Scientist: The target is the BRCT domain of DNA ligase from Treponema pallidum: QAESPLRGKSFCFSGSLRNGDRATIHRIRALGGVVRTSVTRDLSYLIFESLSQPYRTAQKLKKEQGVALEIISEDEFCRLLDQASASCTHTGET

The starting design is a 92-residue minibinder: SNLPIPALIAEAEAIIARVKAARTIAEVRAGLADVSALVAKNPGRDSKKRARADQEILEAVDDSLKMPPNKEFDRQDVINIMTYYERVLRAQ

Predicted starting complex, target first:
């Protein structure tokens, strides 16, 4: 379609969700999103697989500075991608 | 001795349920203490991944307790931490 469901959304990962996972990065980009390597004030989403330093930095920014970023689990991220892929009917598990 | 994995998962879910139902900041902050107690009483000494997760969790709780209390942020923090713990436990 003409719309980019993740337009203006940026993503950073914490943990072993592979930073080099080309399929995940390509899927985000295909939906109009951007992948970041660090947590900044204007980040949209921090996806945590572990509670390593990016997670703790994001928590600190939210608590101390009230930034809008959302801290979401890997499962929540998968649901976000599924929703962004939109109305297409897929058999199997969600 | 350690609780078996299914019991640890059940305790994590119970902590999540309690903080979701909590109405006061004191009740929510008690959830952070409950997380520390659960993890510290059940160390994953036989798994490097579990031991690292345990340490990350205890450090995350300590960080949160050093910050000014905030009911909604602390509630979500407990949920996030226990979500991570459950995933690590299910991978055992």
């Amino acid at each position: 379609q003409a719309e980019s469901p993740l337009r203006g959304k940026s993503f950073c990962f914490s943990g072993s969700l592979r930073n080099g996972d080309r399929a995940t990065i390509h899927r985000i980009r295909a939906l109009g999103g951007v992948v970041r390597t660090s947590v900044t004030r204007d980040l949209s989403y921090l996806i945590f697989e572990s509670l390593s330093q990016p997670y703790r930095t994001a928590q600190k920014l939210k608590k101390e500075q009230g930034v809008a970023l959302e801290i979401i689990s890997e499962d929540e991220f998968c649901r976000l991608l599924d929703q962004a892929s939109a109305s297409c009917t897929h058999t199997g598990e969600t | 001795s350690n609780l078996p994995i299914p019991a640890l998962i059940a305790e994590a879910e119970a902590i999540i349920a309690r903080v979701k139902a909590a109405r006061t900041i004191a009740e929510v902050r008690a959830g952070l203490a409950d997380v520390s107690a659960l993890v510290a009483k059940n160390p994953g000494r036989d798994s490097k991944k579990r031991a690292r997760a345990d340490q990350e969790i205890l450090e995350a709780v300590d960080d949160s307790l050093k910050m000014p209390p905030n009911k909604e942020f602390d509630r979500q923090d407990v949920i996030n931490i226990m979500t991570y713990y459950e995933r690590v436990l299910r991978a055992q």

Where do they meet?

Colleague: Binder helices 3 and 4 cover a site that is partly hydrophobic and partly polar. The binder's Glu56, Ile81 and Tyr84 gather around target Leu51, its Asn80 rests against target Phe48 and Tyr55, and its Arg87 reaches target Glu49. Binder Asp77 hydrogen-bonds to target Tyr55 and Gln59. The binder's Glu59 and Asp63 form salt bridges with target Arg56, while its Met67, Phe73 and Asp74 meet target Lys63. All structures and binding outcomes here come from computation, not experiment.

Scientist: With Glu56Tyr/Tyr84Trp, would the binder hold the target more firmly?

Colleague: No, far less firmly, according to the prediction. In the parent, our best design so far, both binder residues touch target Leu51, and Tyr84 also lies along target Glu49 and Ser50. Two bulkier aromatics may crowd that loop, but the variant cannot be placed reliably enough to tell.

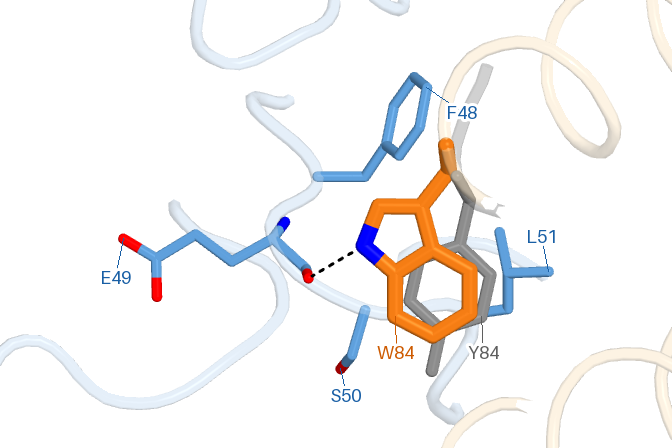
Binder mutation Tyr84Trp, with the old side chain gray, the new one orange, and target Phe48, Glu49, Ser50 and Leu51 blue. The close-ups each come from a single predicted structure, whose polar contacts are dashed; the discussion ignores those that don't recur across predictions.

Scientist: Would Glu56Met/Asp77Trp hurt the binder's grip?

Colleague: Yes, it is predicted to weaken binding. Methionine keeps the contact with target Leu51 and adds target Ser52. Tryptophan, however, merely leans on target Gln59, giving up the aspartate's hydrogen bonds to that residue and target Tyr55. That loss is a plausible cause, though neither mutation appears alone.

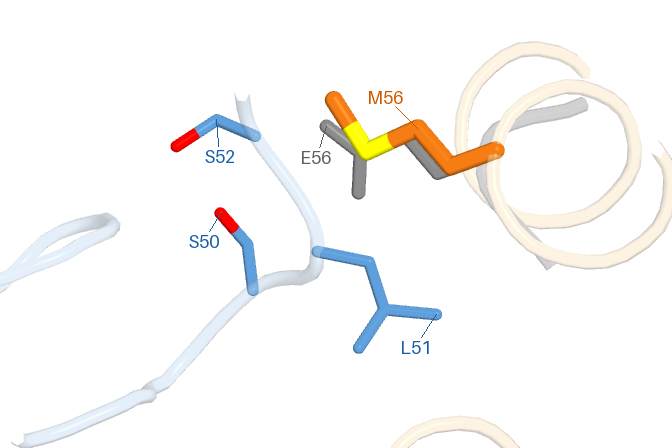
Binder mutation Glu56Met beside target Ser50, Leu51 and Ser52.

Scientist: Would you keep Asp46Gly/Glu86Leu or drop it?

Colleague: Keep it; predicted binding improves, and this becomes the parent. Binder position 46 is in a loop and 86 is on helix 4. Neither touches the target consistently before or after, so their contacts don't explain the gain. Glycine may ease a turn, or leucine may steady the helix.

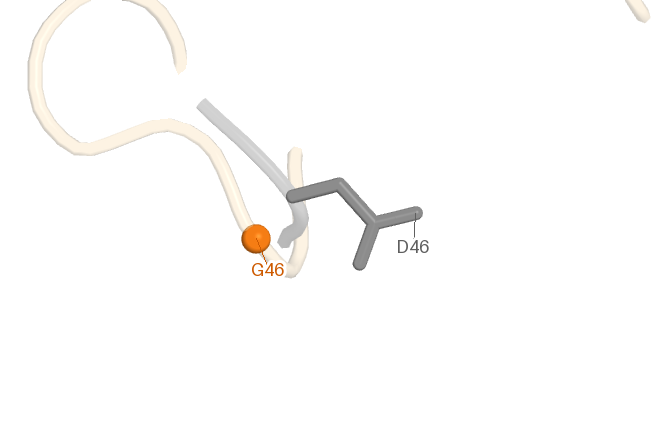
Binder mutation Asp46Gly, with no target residue near enough to draw.

Scientist: Give me a call on Ser64Leu/Asp77Thr: keep, cut, or indifferent?

Colleague: Cut; modelled binding worsens. In the new parent, Ser64 on helix 3 hydrogen-bonds to target Gln59, and binder Asp77 has a salt bridge to target Lys63 besides its two hydrogen bonds. Leucine and threonine only graze this patch, and binder Asn80 stops resting against target Tyr55. Leucine's side chain cannot hydrogen-bond, and threonine's hydroxyl probably falls short.

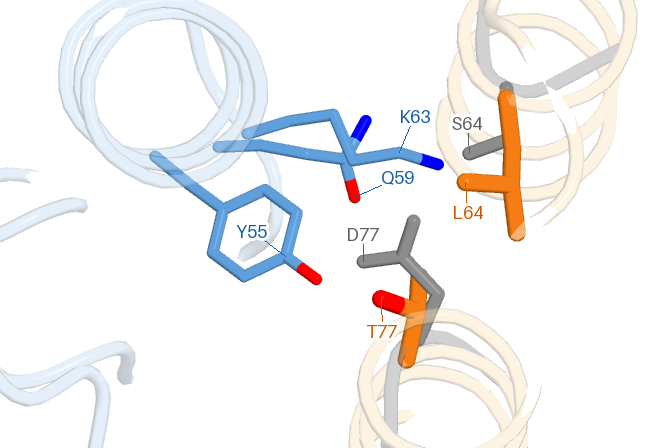
Binder mutations Asp77Thr and Ser64Leu with target Tyr55, Gln59 and Lys63.

Scientist: Would Ser64Gly/Asn80Ile give a firmer hold?

Colleague: No, a looser one is expected. Glycine loses the serine's bond to target Gln59 and may destabilize helix 3. Isoleucine stays against target Phe48 and Tyr55 and reaches target Ile71, but sacrifices the hydrogen bond that the parent's asparagine makes to that tyrosine. The added hydrophobic contact apparently cannot cover those costs.

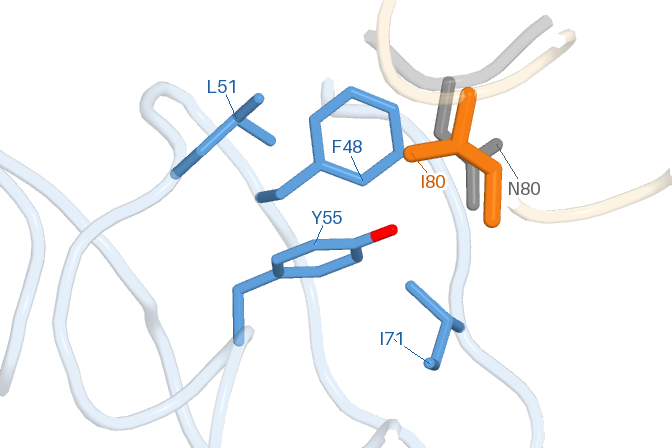
Binder mutation Asn80Ile among target Phe48, Leu51, Tyr55 and Ile71.

Scientist: Does Glu56Asn/Arg87Asn harm the grip?

Colleague: Yes, computed binding weakens. The shorter Asn56 only brushes target Leu51 and Arg56, whereas glutamate lies against the leucine. The parent's Arg87 forms a salt bridge with target Glu74, and Asn87 finds no lasting partner. Lost reach at either position, or the lost charge pair, could be responsible.

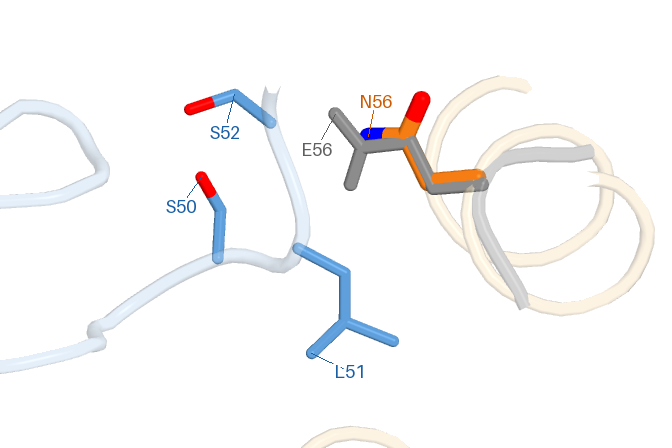
Binder mutation Glu56Asn near target Ser50, Leu51 and Ser52.

Scientist: Is Asp77Val/Asn80His one to keep or drop?

Colleague: Drop it; binding suffers in the model. Histidine contacts target Phe48, Tyr55 and Ile71 and hydrogen-bonds to target Tyr55 and Gln59. Valine hardly reaches those last two and has none of the aspartate's polar bonds. This suggests that extra contacts at binder position 80 cannot replace those at 77.

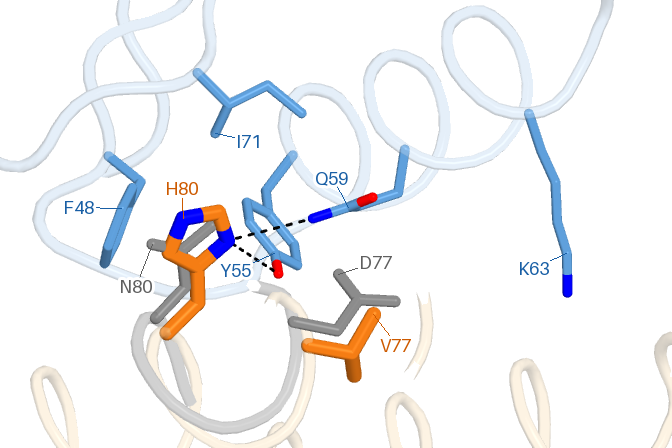
Binder mutations Asn80His and Asp77Val with target Phe48, Tyr55, Gln59, Lys63 and Ile71.

Scientist: What's your call on Asp77Asn/Arg87Leu: keep, cut, or indifferent?

Colleague: Cut; predicted affinity falls. Asparagine preserves the hydrogen bonds to target Tyr55 and Gln59 but, being neutral, loses the salt bridge to target Lys63. Leucine gives up the arginine's bridge to target Glu74 and just skims target Glu49. Two charge pairs disappear together, so this variant cannot tell us which matters.

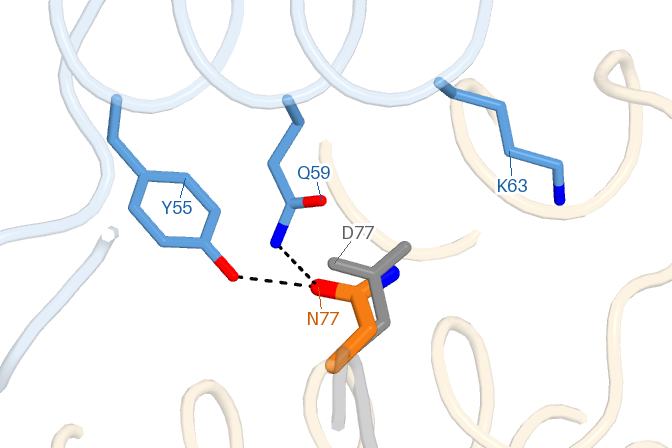
Binder mutation Asp77Asn facing target Tyr55, Gln59 and Lys63.

Scientist: Would the binder hold on more tightly with Asp63Gln/Asn80Tyr?

Colleague: No, less tightly, the model says. On helix 3, glutamine exchanges a salt bridge with target Arg56 for packing and a hydrogen bond to its backbone. Tyrosine still touches target Phe48 and Tyr55, but its hydrogen bonds go to target Glu76 and the backbone of target Ile71. Binder Asp77 also loses its bond to target Gln59, so the large ring may disturb its neighbours.

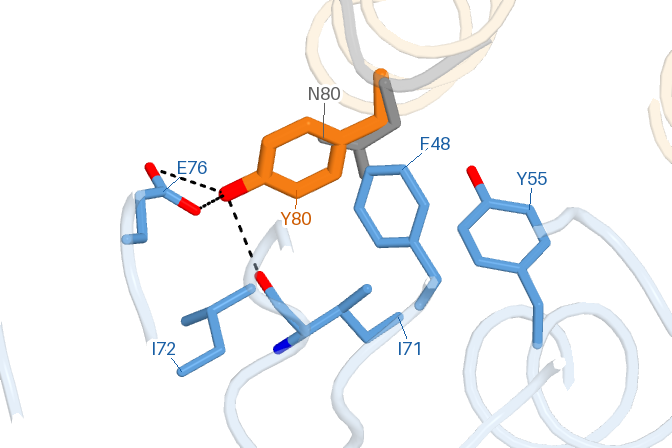
Binder mutation Asn80Tyr with target Phe48, Tyr55, Ile71, Ile72 and Glu76.

Scientist: Would Ser64Leu/Asn80His loosen the grip?

Colleague: Yes, weaker binding is expected. Leucine settles against target Gln59 and Lys63, and histidine against target Phe48 and Ile71. However, binder positions 64 and 77 both stop hydrogen-bonding to target Gln59, and position 80 lets go of target Tyr55. Those losses seem to outweigh a new bond from binder Glu56 to the backbone of target Leu51.

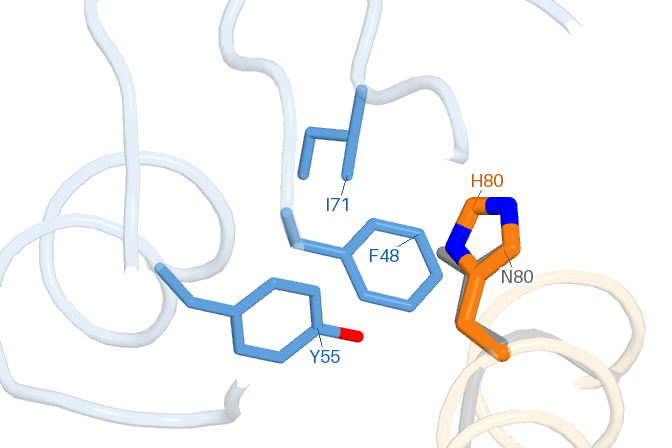
Binder mutation Asn80His beside target Phe48, Tyr55 and Ile71.

Scientist: Do you keep Asp63Gln/Phe73Arg or drop it?

Colleague: Drop it; predicted binding suffers badly. Glutamine again loses the salt bridge to target Arg56, though it bonds to that residue's backbone and to target Gln59. Phe73, on binder helix 4, lies against target Lys62 and Lys63. Arginine stays there and bonds to their backbones, but puts a positive charge beside two lysines. Repulsion may shift the helix, which would fit binder Asp77 losing both its hydrogen bonds.

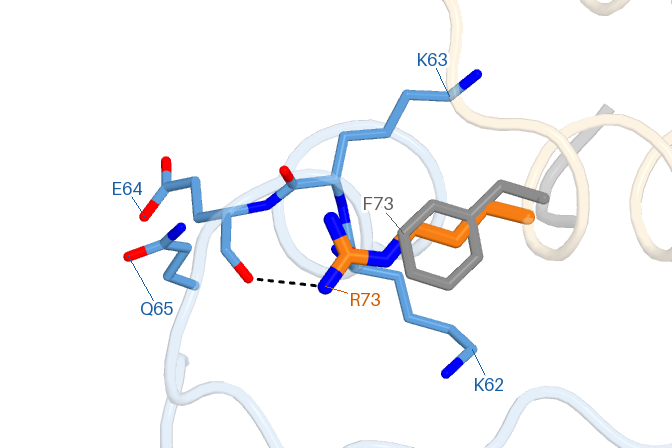
Binder mutation Phe73Arg near target Lys62, Lys63, Glu64 and Gln65.

Scientist: Keep, cut, or indifferent on Asp63Gln/Thr83Ser?

Colleague: Indifferent; computed binding is about flat, and the parent stays. Glutamine swaps the salt bridge with target Arg56 for packing and a backbone hydrogen bond. On helix 4, serine loses only the threonine's faint touch on target Ser73. Asp63Gln therefore looks tolerable, which points to Asn80Tyr and Phe73Arg as the likelier problems in its earlier pairings.

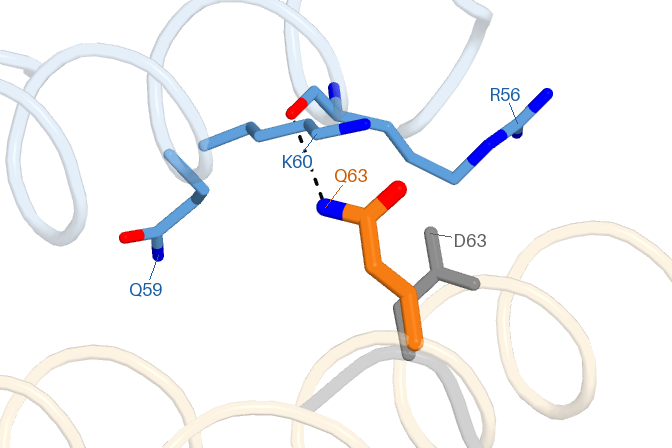
Binder mutation Asp63Gln with target Arg56, Gln59 and Lys60.

Scientist: With Arg29Lys/Asp77Asn, is the hold any firmer?

Colleague: Yes, it is predicted to be firmer, and this becomes the parent. Arg29, on binder helix 2, sits near the like charge of target Lys63, while Lys29 makes no persistent contact, which may ease repulsion. Asn77 loses the salt bridge to that target lysine but retains the hydrogen bonds to target Tyr55 and Gln59. Elsewhere, the backbones of binder Ala60 and Ser64 gain bonds to target Gln59 and Lys63, respectively, and binder Phe73 reaches target Ile71. Neither mutation earns sole credit, but the bridge from position 77 looks dispensable, casting suspicion on Arg87Leu in the earlier pairing.

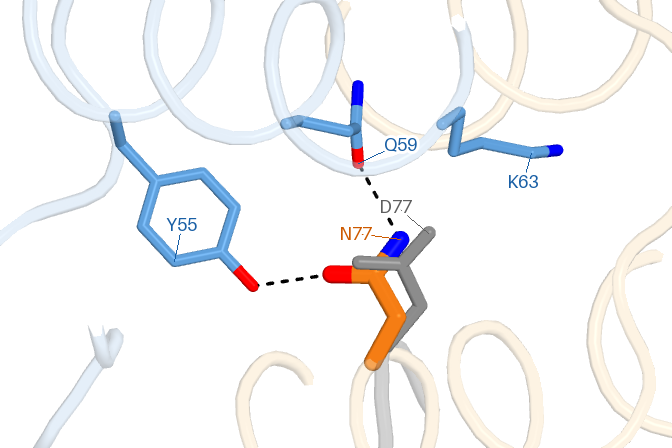
Binder mutation Asp77Asn beside target Tyr55, Gln59 and Lys63.

Scientist: Would Glu56Gln/Asn77Gln cost the binder some grip?

Colleague: Yes, modelled binding declines. Gln56 still rests on target Leu51. Gln77 keeps the hydrogen bond to target Tyr55 but only touches target Gln59. Binder Ser64 also loses a bond to target Lys63, and binder Phe73 leaves target Ile71. The amide at 77 may be one carbon too long to engage both partners.

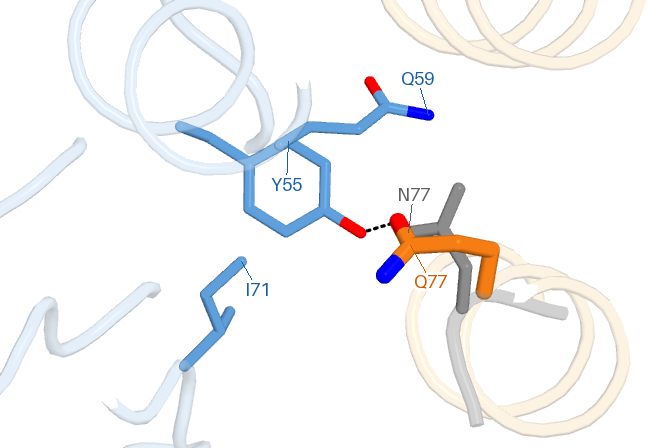
Binder mutation Asn77Gln with target Tyr55, Gln59 and Ile71.

Scientist: Would you keep or drop Pro68Asp/Asp74Asn?

Colleague: Drop it; predicted binding falls sharply. Both parent residues hold target Lys63, Pro68 through its backbone in the loop before helix 4, and Asp74 through a salt bridge from that helix. Asp68 scarcely meets the lysine, and Asn74 has no stable partner. Binder Ala60 and Ser64 lose their hydrogen bonds too, although binder Asn80 gains one to target Tyr55. The network around the lysine seems to unravel, through lost charge, lost proline rigidity or both.

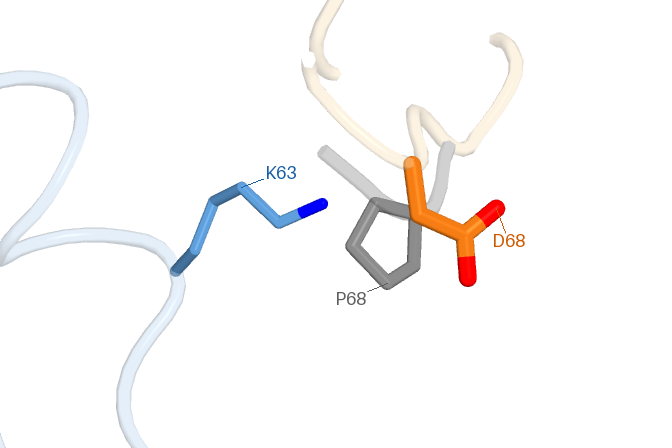
Binder mutation Pro68Asp near target Lys63.

Scientist: And Pro68Glu/Asn80Glu: keep, cut, or indifferent?

Colleague: Cut; binding is computed to worsen. Glu68 retains the backbone bond to target Lys63, and Glu80 keeps its aromatic neighbours while hydrogen-bonding to target Tyr55 and Gln59. Yet binder Ala60 loses its bond to target Gln59, binder Ser64 loses one to target Lys63, and binder Phe73 parts from target Ile71. The local gains may come at the expense of the wider fit.

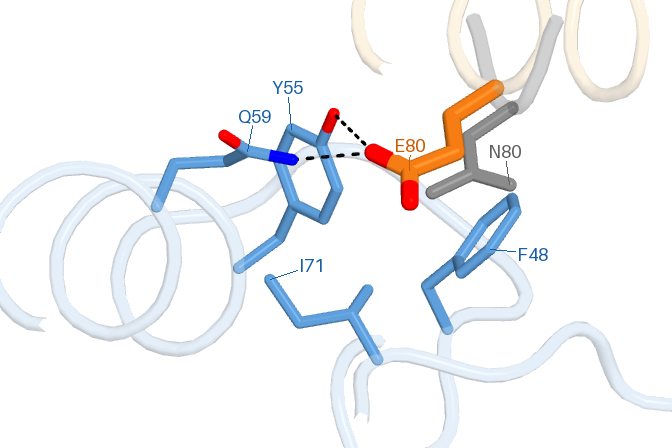
Binder mutation Asn80Glu among target Phe48, Tyr55, Gln59 and Ile71.

Scientist: Which design comes out best overall?

Colleague: The one carrying Arg29Lys/Asp46Gly/Asp77Asn/Glu86Leu, predicted to bind far better than the start: SNLPIPALIAEAEAIIARVKAARTIAEVKAGLADVSALVAKNPGRGSKKRARADQEILEAVDDSLKMPPNKEFDRQNVINIMTYYLRVLRAQ

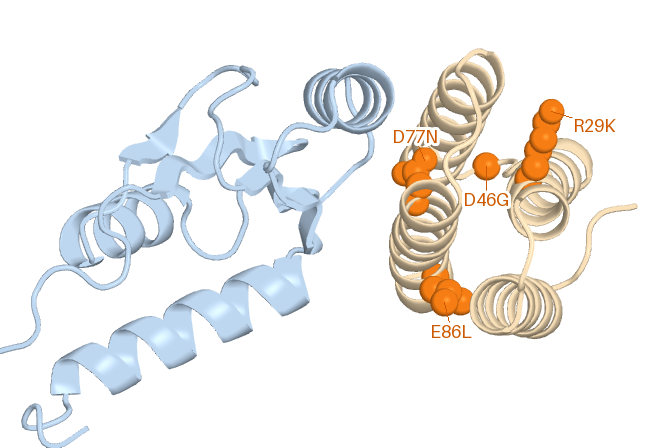
The whole final complex, with the target pale blue, the binder pale orange, and side chains that differ from the start as orange spheres.

Scientist: So what does this target want from a binder?

Colleague: The predictions favor a compact polar residue at binder position 77, asparagine or aspartate, that hydrogen-bonds to both target Tyr55 and Gln59. They also favor surrounding target Lys63 with the binder's small polar Ser64, acidic Asp74, Pro68 backbone, and nonpolar Met67 and Phe73. Target Leu51 stays covered by binder Ile81, Tyr84 and the long side chain of Glu56, while binder Asn80 fits against target Phe48 and Tyr55. Opposite charges complete the interface, with binder Arg87 meeting target Glu49 and Glu74, and binder Glu59 and Asp63 meeting target Arg56, though glutamine seems acceptable at 63.

Because the mutations come in pairs, the warnings are inferences. The predictions argue against positive charge near target Lys62 and Lys63, larger aromatics around target Leu51, and replacing binder Ser64, Pro68, Asn80 or Arg87. They tend to favor preserving the hydrogen-bond network over adding local contacts, and they suggest that positions outside the interface are worth varying too.